# Designing a minibinder against a hymenopteran cytochrome P450

The target is a cytochrome P450 from Hymenoptera, possibly one domain of the protein. Its site spans a helical surface and neighboring strands and loops, met by a 63-residue binder with two helices. Every structure and outcome here comes from computation, not from measurement.

Target sequence: MSFGIQDYIFLKELVRNEVSAVIDANGGKLTMAALNDMPYLERCLKESLRLYPSVPLISRVLSEDVKIQSYLLPNGTVLHINIVDIHRDPNFWSNPNEFDPDRFLPEKIQKRHPYSYLPFSAGPRNCIGQRFAMLELKTIVASLVYNFYLEPVDYIRDLRMMTDIITRVTRPIRTRFVPINRAT

Starting binder: MSEEEKKEIKKKAEEHYERFMKALDRLLEKLQKNGGKDGYVEVFLKYLKELQELSAEFYEEFL

A model of the two together, with the target as the first chain:
Amino acid sequence: MSFGIQDYIFLKELVRNEVSAVIDANGGKLTMAALNDMPYLERCLKESLRLYPSVPLISRVLSEDVKIQSYLLPNGTVLHINIVDIHRDPNFWSNPNEFDPDRFLPEKIQKRHPYSYLPFSAGPRNCIGQRFAMLELKTIVASLVYNFYLEPVDYIRDLRMMTDIITRVTRPIRTRFVPINRAT
Amino acid sequence: MSEEEKKEIKKKAEEHYERFMKALDRLLEKLQKNGGKDGYVEVFLKYLKELQELSAEFYEEFL
């Protein structure tokens, strides 16, 4: 697994600039309307969930014959799907280990196989829940980057750490949250 | 799904989001008070876990 520190630092500042501009334009308030006007943050979060999906493995029983890459899987097969591997499959994702939010620009989404991206596990069970999961993730990240400078003890991984926190952390978090002093 | 079912799901989602925002406000308040101090990682993880548990309860209702 690789995740470039230079990418995190640069993306963190781009995210902070977008979040600050949108919140400031809404009178300093993080409203639902403001959250819907943060497309760069959303693309960064989608890319983070591609690399670090919330559920790494799921099981499905196929209701029809399905081709996945080079395999034909007959109807009735119990399929154990490694979402981490699907999200890093070079047949679906060029340079799959690189963090690139531009993968989620609208014109690139149209070209992509719909099952290549399963950030909250597959299924029609709860598309409303998936939208609220993304909303909650945006809310947390926007609130933190708007109110704090994030000073990791290890500078390398603060945006990854924020998505790791939300998706279940397996190691200690080493980040200081230094309040931002905002006039007015 | 009926229009009544959609309306009830939307109402529950809005109620969940209000509870989520209140829990997030507590997290932000604690970080403002503790942001540069030793041990704030444990405080942050404690309140973040509250947020995660609240969301998990909501998602279980919509299985």

At the start, binder helix 1 runs along target F132, T139, I140 and F148, while helix 2 covers target I165, I173 and F177. Binder H16, S55 and Y59 all hydrogen-bond to target E136. Each design edits the best binder so far, called the incumbent.

Design 1. Problem: How does L24N+L28D+G35K+L51I compare with the start? Solution: It is computed to be neutral, and the start remains the incumbent. Binder N24 trades contact with target I140 for a hydrogen bond to target S143, which binder D28 no longer touches. Binder K35, in the connecting loop, bonds to the backbone of target R182, and I51 stays on target I140. The pose shifts, and new polar contacts may offset lost packing.

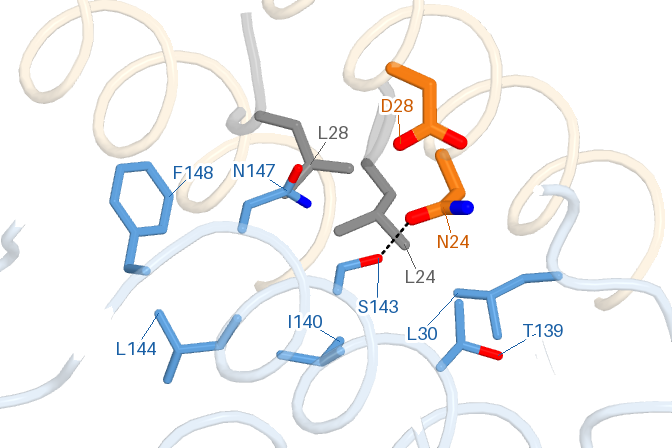
L24N+L28D near target T139, I140 and S143, with old side chains gray, new ones orange and target residues blue. Each close-up shows one of several predicted models, with close polar atoms joined by dashes; a bond that most other predictions lack is treated as absent in the text.

Design 2. Problem: What does Y17H+Y40Q+L48M+S55N do? Solution: The set is computed to be favorable and is carried forward. Binder Y40 lay across target T175 to F177, bonding to the backbone of target R176; the slimmer Q40 bonds to that of target F177. Binder M48 keeps target I165, and N55 keeps the bond to target E136. Binder H17 loses tyrosine's bond to target T139 and only grazes the surface. Glutamine may suit the exposed strand, but no edit is isolated.

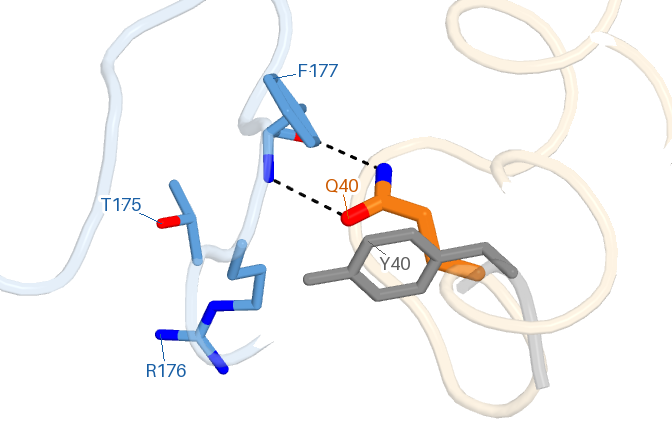
Y40Q beside target T175, R176 and F177.

Design 3. Problem: How does H16W+F20L, in helix 1, fare? Solution: The pair is computed to be strongly unfavorable, with no reliable placement on the target. In the incumbent, H16 touches target F132 and bonds to target E136, while F20 covers target E136 and I140. Enlarging one side chain and shrinking its neighbor may spoil the fit.

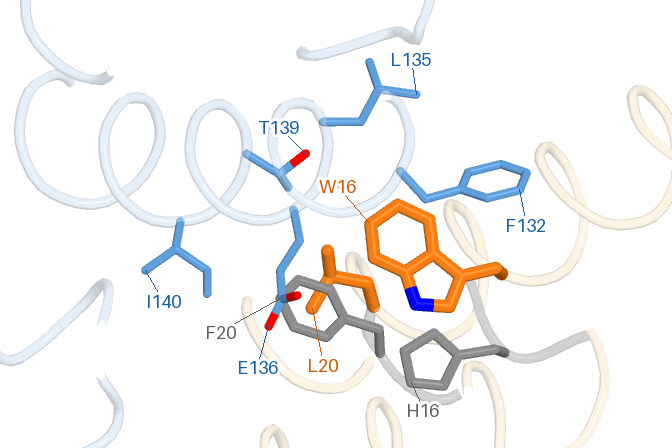
H16W+F20L near target F132, E136 and I140.

Design 4. Problem: What about H16W+L28A? Solution: This is also computed to be strongly unfavorable, and the binding arrangement becomes uncertain. Binder L28, late in helix 1, rests against target S143, which alanine may not reach. Sharing H16W with design 3 casts suspicion on tryptophan without clearing alanine.

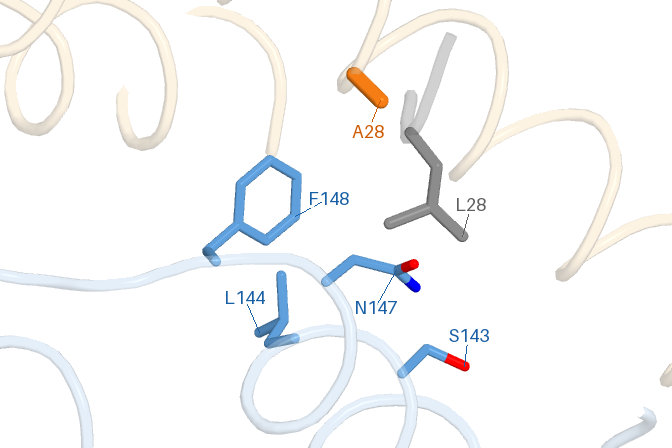
L28A near target S143, L144, N147 and F148.

Design 5. Problem: What follows from F20L+K37V? Solution: The result is computed to be neutral, so the incumbent stays. Binder L20 touches target T139 in place of I140. At the start of helix 2, V37 meets target R174 and R176, where lysine had no lasting partner. The binder shifts, and its H16 loses the bond to target E136. Leucine at position 20 is thus tolerable in this company.

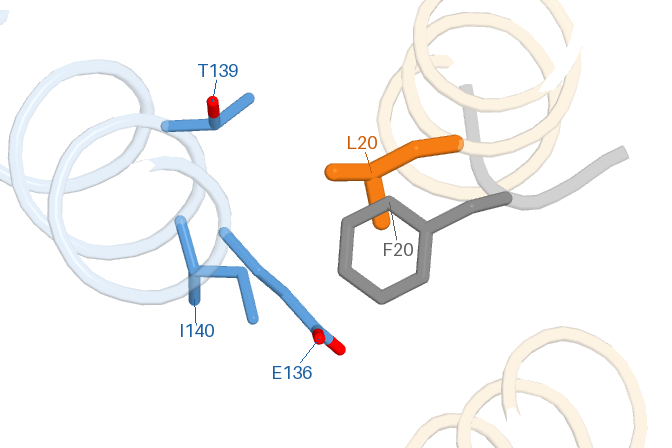
F20L beside target E136, T139 and I140.

Design 6. Problem: Does A13V+L28A help or hurt? Solution: It is computed to be strongly unfavorable, leaving no dependable pose. Binder A13 sits against target F132, where valine adds bulk and is less suited to a helix. L28A again removes much of the side chain facing target S143. Either edit could be responsible.

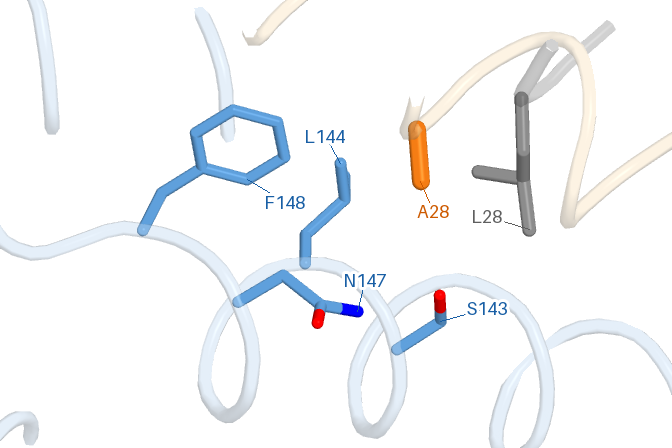
L28A with target S143, L144 and F148.

Design 7. Problem: How does L31V+F44Y, one edit in each helix, compare? Solution: These edits are computed to be strongly unfavorable, and the complex cannot be modelled with confidence. The incumbent's L31 meets target F148, and its F44 nestles among target I165, I173 and F177. Valine shortens the reach, while tyrosine may bury a hydroxyl among nonpolar groups.

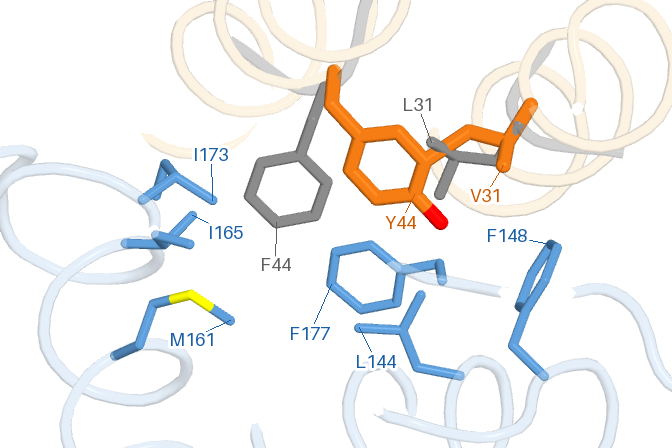
L31V+F44Y overlaid on the earlier pose, near target F148, I165, I173 and F177.

Design 8. Problem: What is the effect of A13T+F20L+Y59R? Solution: The combination is computed to be neutral and is not kept. Binder T13 retains target F132 and adds target M32, while L20 touches only target T139. Late in helix 2, R59 replaces tyrosine's packing and hydrogen bonds with a salt bridge to target E136. Binder H16 and N55 lose their bonds to that glutamate, perhaps cancelling the gain.

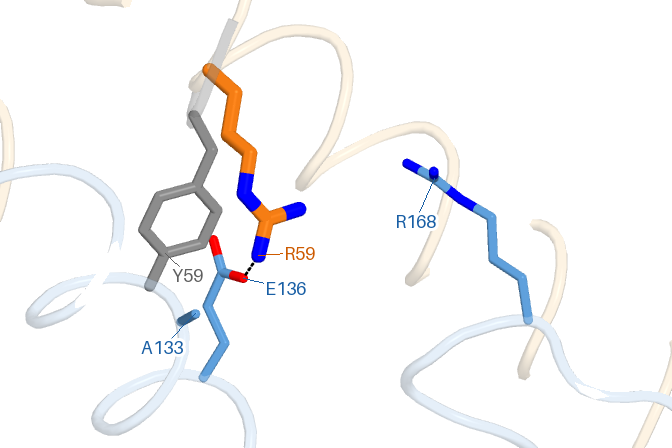
Y59R near target A133, E136 and R168, with the old binder overlaid on the new pose.

Design 9. Problem: Where does M21L+K37V lead? Solution: Computed to be favorable, it becomes the incumbent. Binder position 21 moves from target T139 to target L30, and V37 lies against target V153 and R176. Removing a positive charge beside arginine may help, although K37V was also in neutral design 5. Binder H17 gains a backbone bond to target L30 and contact with target M32, while H16 loses its bond to target E136.

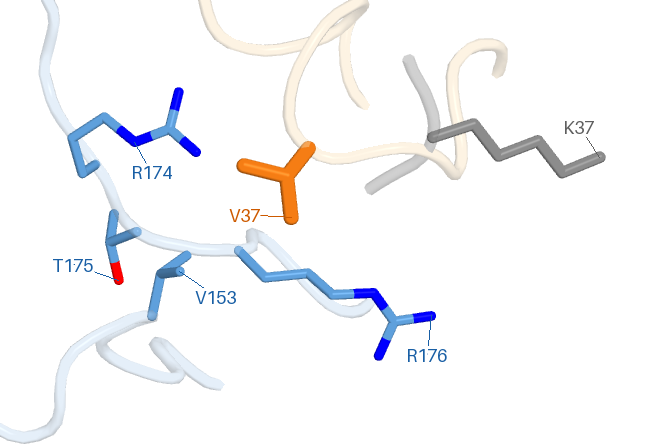
K37V near target V153, R174 and R176, with the old binder overlaid on the new pose.

Design 10. Problem: How does H16N+F20A+V41T+L63I fare? Solution: It is computed to be strongly unfavorable, with no trustworthy placement. In the incumbent, F20 covers target T139 and I140, V41 meets target P172, and the terminal L63 meets target I128; H16 only brushes target E136. Alanine may leave a hollow where the ring was, but four simultaneous edits obscure the cause.

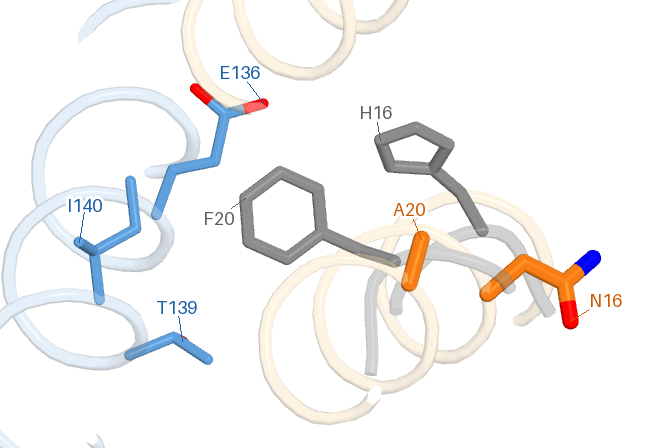
H16N+F20A overlaid on the earlier pose, near target E136, T139 and I140.

Design 11. Problem: What does F20L+Q32T+Y59R bring? Solution: The trio is computed to be favorable, and all three edits are kept. Binder R59 forms a salt bridge with target E136, to which binder H16 bonds again as N55 stops doing so. Binder L20 lies on target E136 and T139, and L51 picks up target I140. Binder T32 only skims target F148, which glutamine contacted. F20L and Y59R also appeared in neutral design 8, so their value seems to depend on the surrounding sequence.

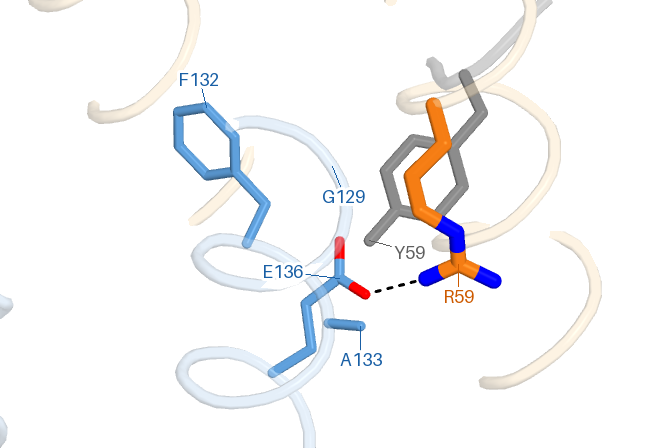
Y59R beside target G129, F132, A133 and E136.

Design 12. Problem: What happens with H16W+L28A+V41P? Solution: This design is computed to be strongly unfavorable, and no convincing pose emerges. It replaces binder H16, bonded to target E136; L28, now on target F148; and V41, on target P172. Proline lacks a backbone hydrogen-bond donor and may distort helix 2, though the other two edits already fared badly together.

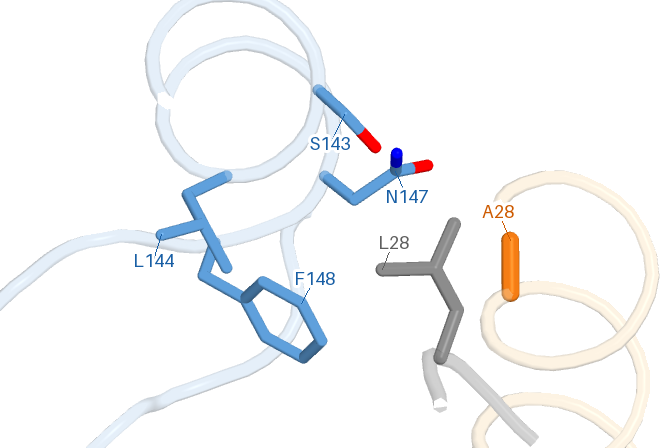
L28A facing target L144, N147 and F148.

Design 13. Problem: How does A13E+F58I compare? Solution: The pair is computed to be strongly unfavorable. Both binder positions still touch target F132, and E13 even adds a salt bridge to target R131. Binder I9 loses target F132 while F62 gains it. The contacts do not readily explain so large a decline; a charge beside that ring or the loss of binder F58's broad face may contribute.

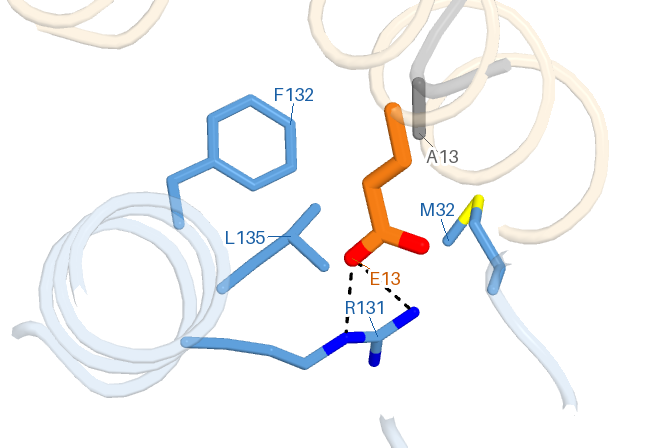
A13E near target M32, R131, F132 and L135.

Design 14. Problem: What does H16W+E53K do? Solution: It is computed to be unfavorable. Binder W16 spreads over target F132, L135 and E136 but gives up histidine's hydrogen bond, and neighboring H17 trades its bond to target L30 for one to target T139. Position 53, in helix 2, has no steady partner before or after, making tryptophan the likelier cause.

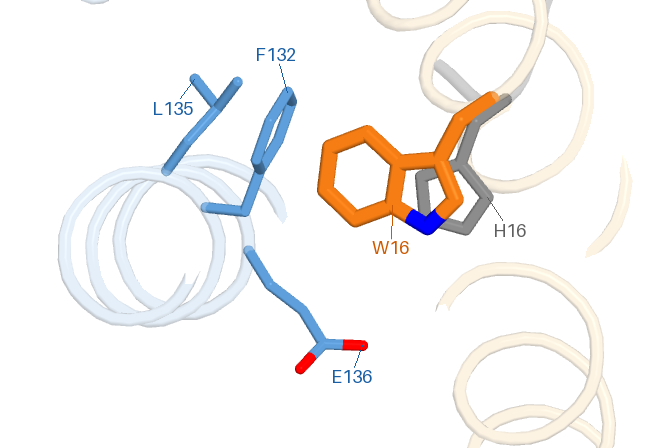
H16W beside target F132, L135 and E136.

Design 15. Problem: Is H17F+T32S+R59Y+L63Q a gain, a loss or neither? Solution: The set is computed to be unfavorable. Binder F17 packs more widely, reaching target L35 and L135, but its ring cannot hydrogen-bond to target L30. Binder Y59 exchanges the salt bridge for contacts with target G129 and F132, Q63 leaves target I128 and F132, and S32 stays peripheral. The added packing apparently does not repay these losses.

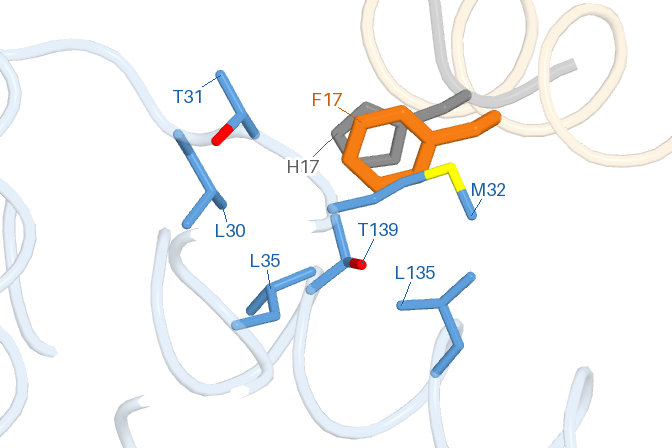
H17F among target L30, M32, L35, L135 and T139.

Design 16. Problem: What comes of L20M+F44L+R59I? Solution: It is computed to be strongly unfavorable. Binder M20 and L44 keep the same partners, although leucine may fill the space by target I173 and F177 less fully. Binder I59 cannot pair with target E136, and H16 also loses its bond there as the pose shifts. A restored bond from binder N55 seems insufficient compensation.

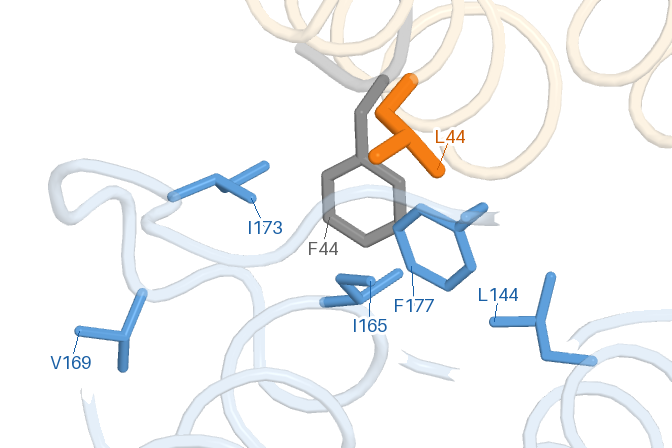
F44L near target L144, I165, I173 and F177.

Design 17. Problem: How does L20I+D38L+N55K fare? Solution: These edits are computed to be strongly unfavorable. Binder K55 gains a salt bridge to target E136, but binder R59 loses its own, suggesting competition for one carboxylate. Early in helix 2, D38L removes a salt bridge to target R174, and in helix 1, I20 loses target T139.

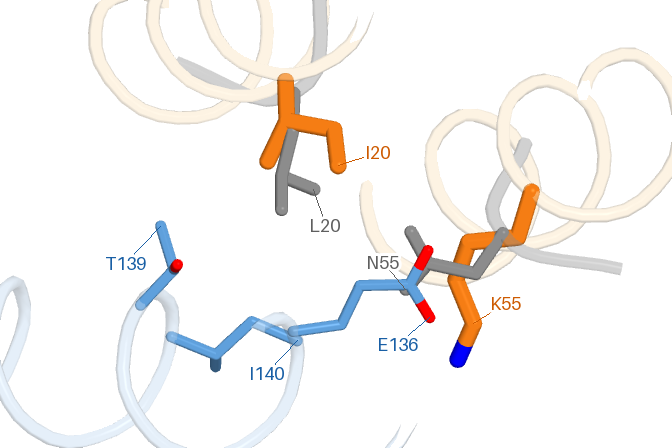
L20I+N55K beside target E136, T139 and I140.

Design 18. Problem: What is the effect of L24N+L27S+L51Q? Solution: The change is computed to be strongly unfavorable, with the binder's position unresolved. Binder L24 and L51 meet target I140 from separate helices, while L27 lightly touches target L144. L24N was tolerated in design 1, with a nonpolar residue at 51, so making three leucines polar together may undermine this patch or the binder's own core.

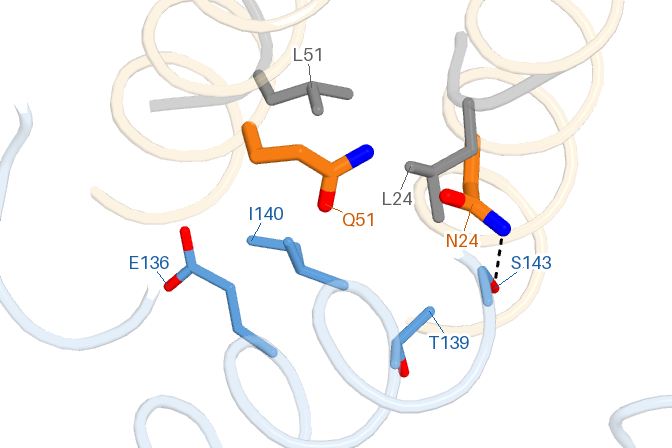
L24N+L51Q near target T139, I140 and S143.

The best overall is design 11, computed to be strongly favorable relative to the start and modelled with a confident interface. It carries Y17H+F20L+M21L+Q32T+K37V+Y40Q+L48M+S55N+Y59R.

Final binder: MSEEEKKEIKKKAEEHHERLLKALDRLLEKLTKNGGVDGQVEVFLKYMKELQELNAEFREEFL

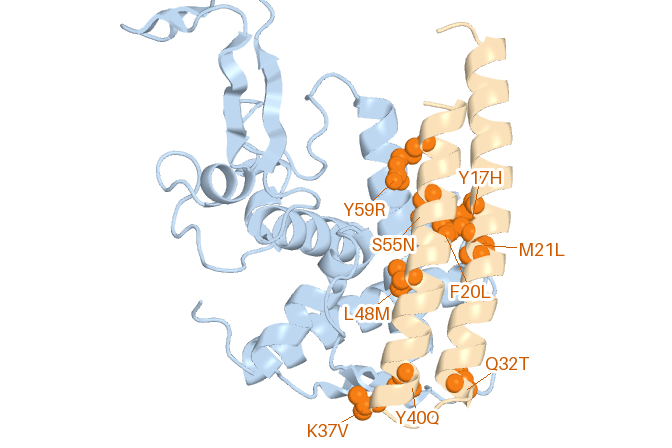
The final complex, with the target pale blue, the binder pale orange and side chains that differ from the start as orange spheres.

For this target, the predictions favor a nonpolar center: binder L24, M48 and L51 around target I140, L20 on target T139, L28 and L31 on target F148, and aromatic F44 against target I173 and F177. At one end, they favor small A13 with hydrophobic F58 and L63 around target F132, and L21 on target L30. At the other, they favor uncharged V37 beside target R176.

They also favor polar side chains with specific partners: binder R59 and H16 at target E136, acidic D38 at target R174, and H17 and Q40 bonding to the backbones of target L30 and F177, respectively. Because edits come in groups, these preferences are inferences. The predictions weigh against combinations that put tryptophan at binder position 16 or alanine at 28, replace F44, add a second positive charge beside target E136, or make several central leucines polar without compensating contacts.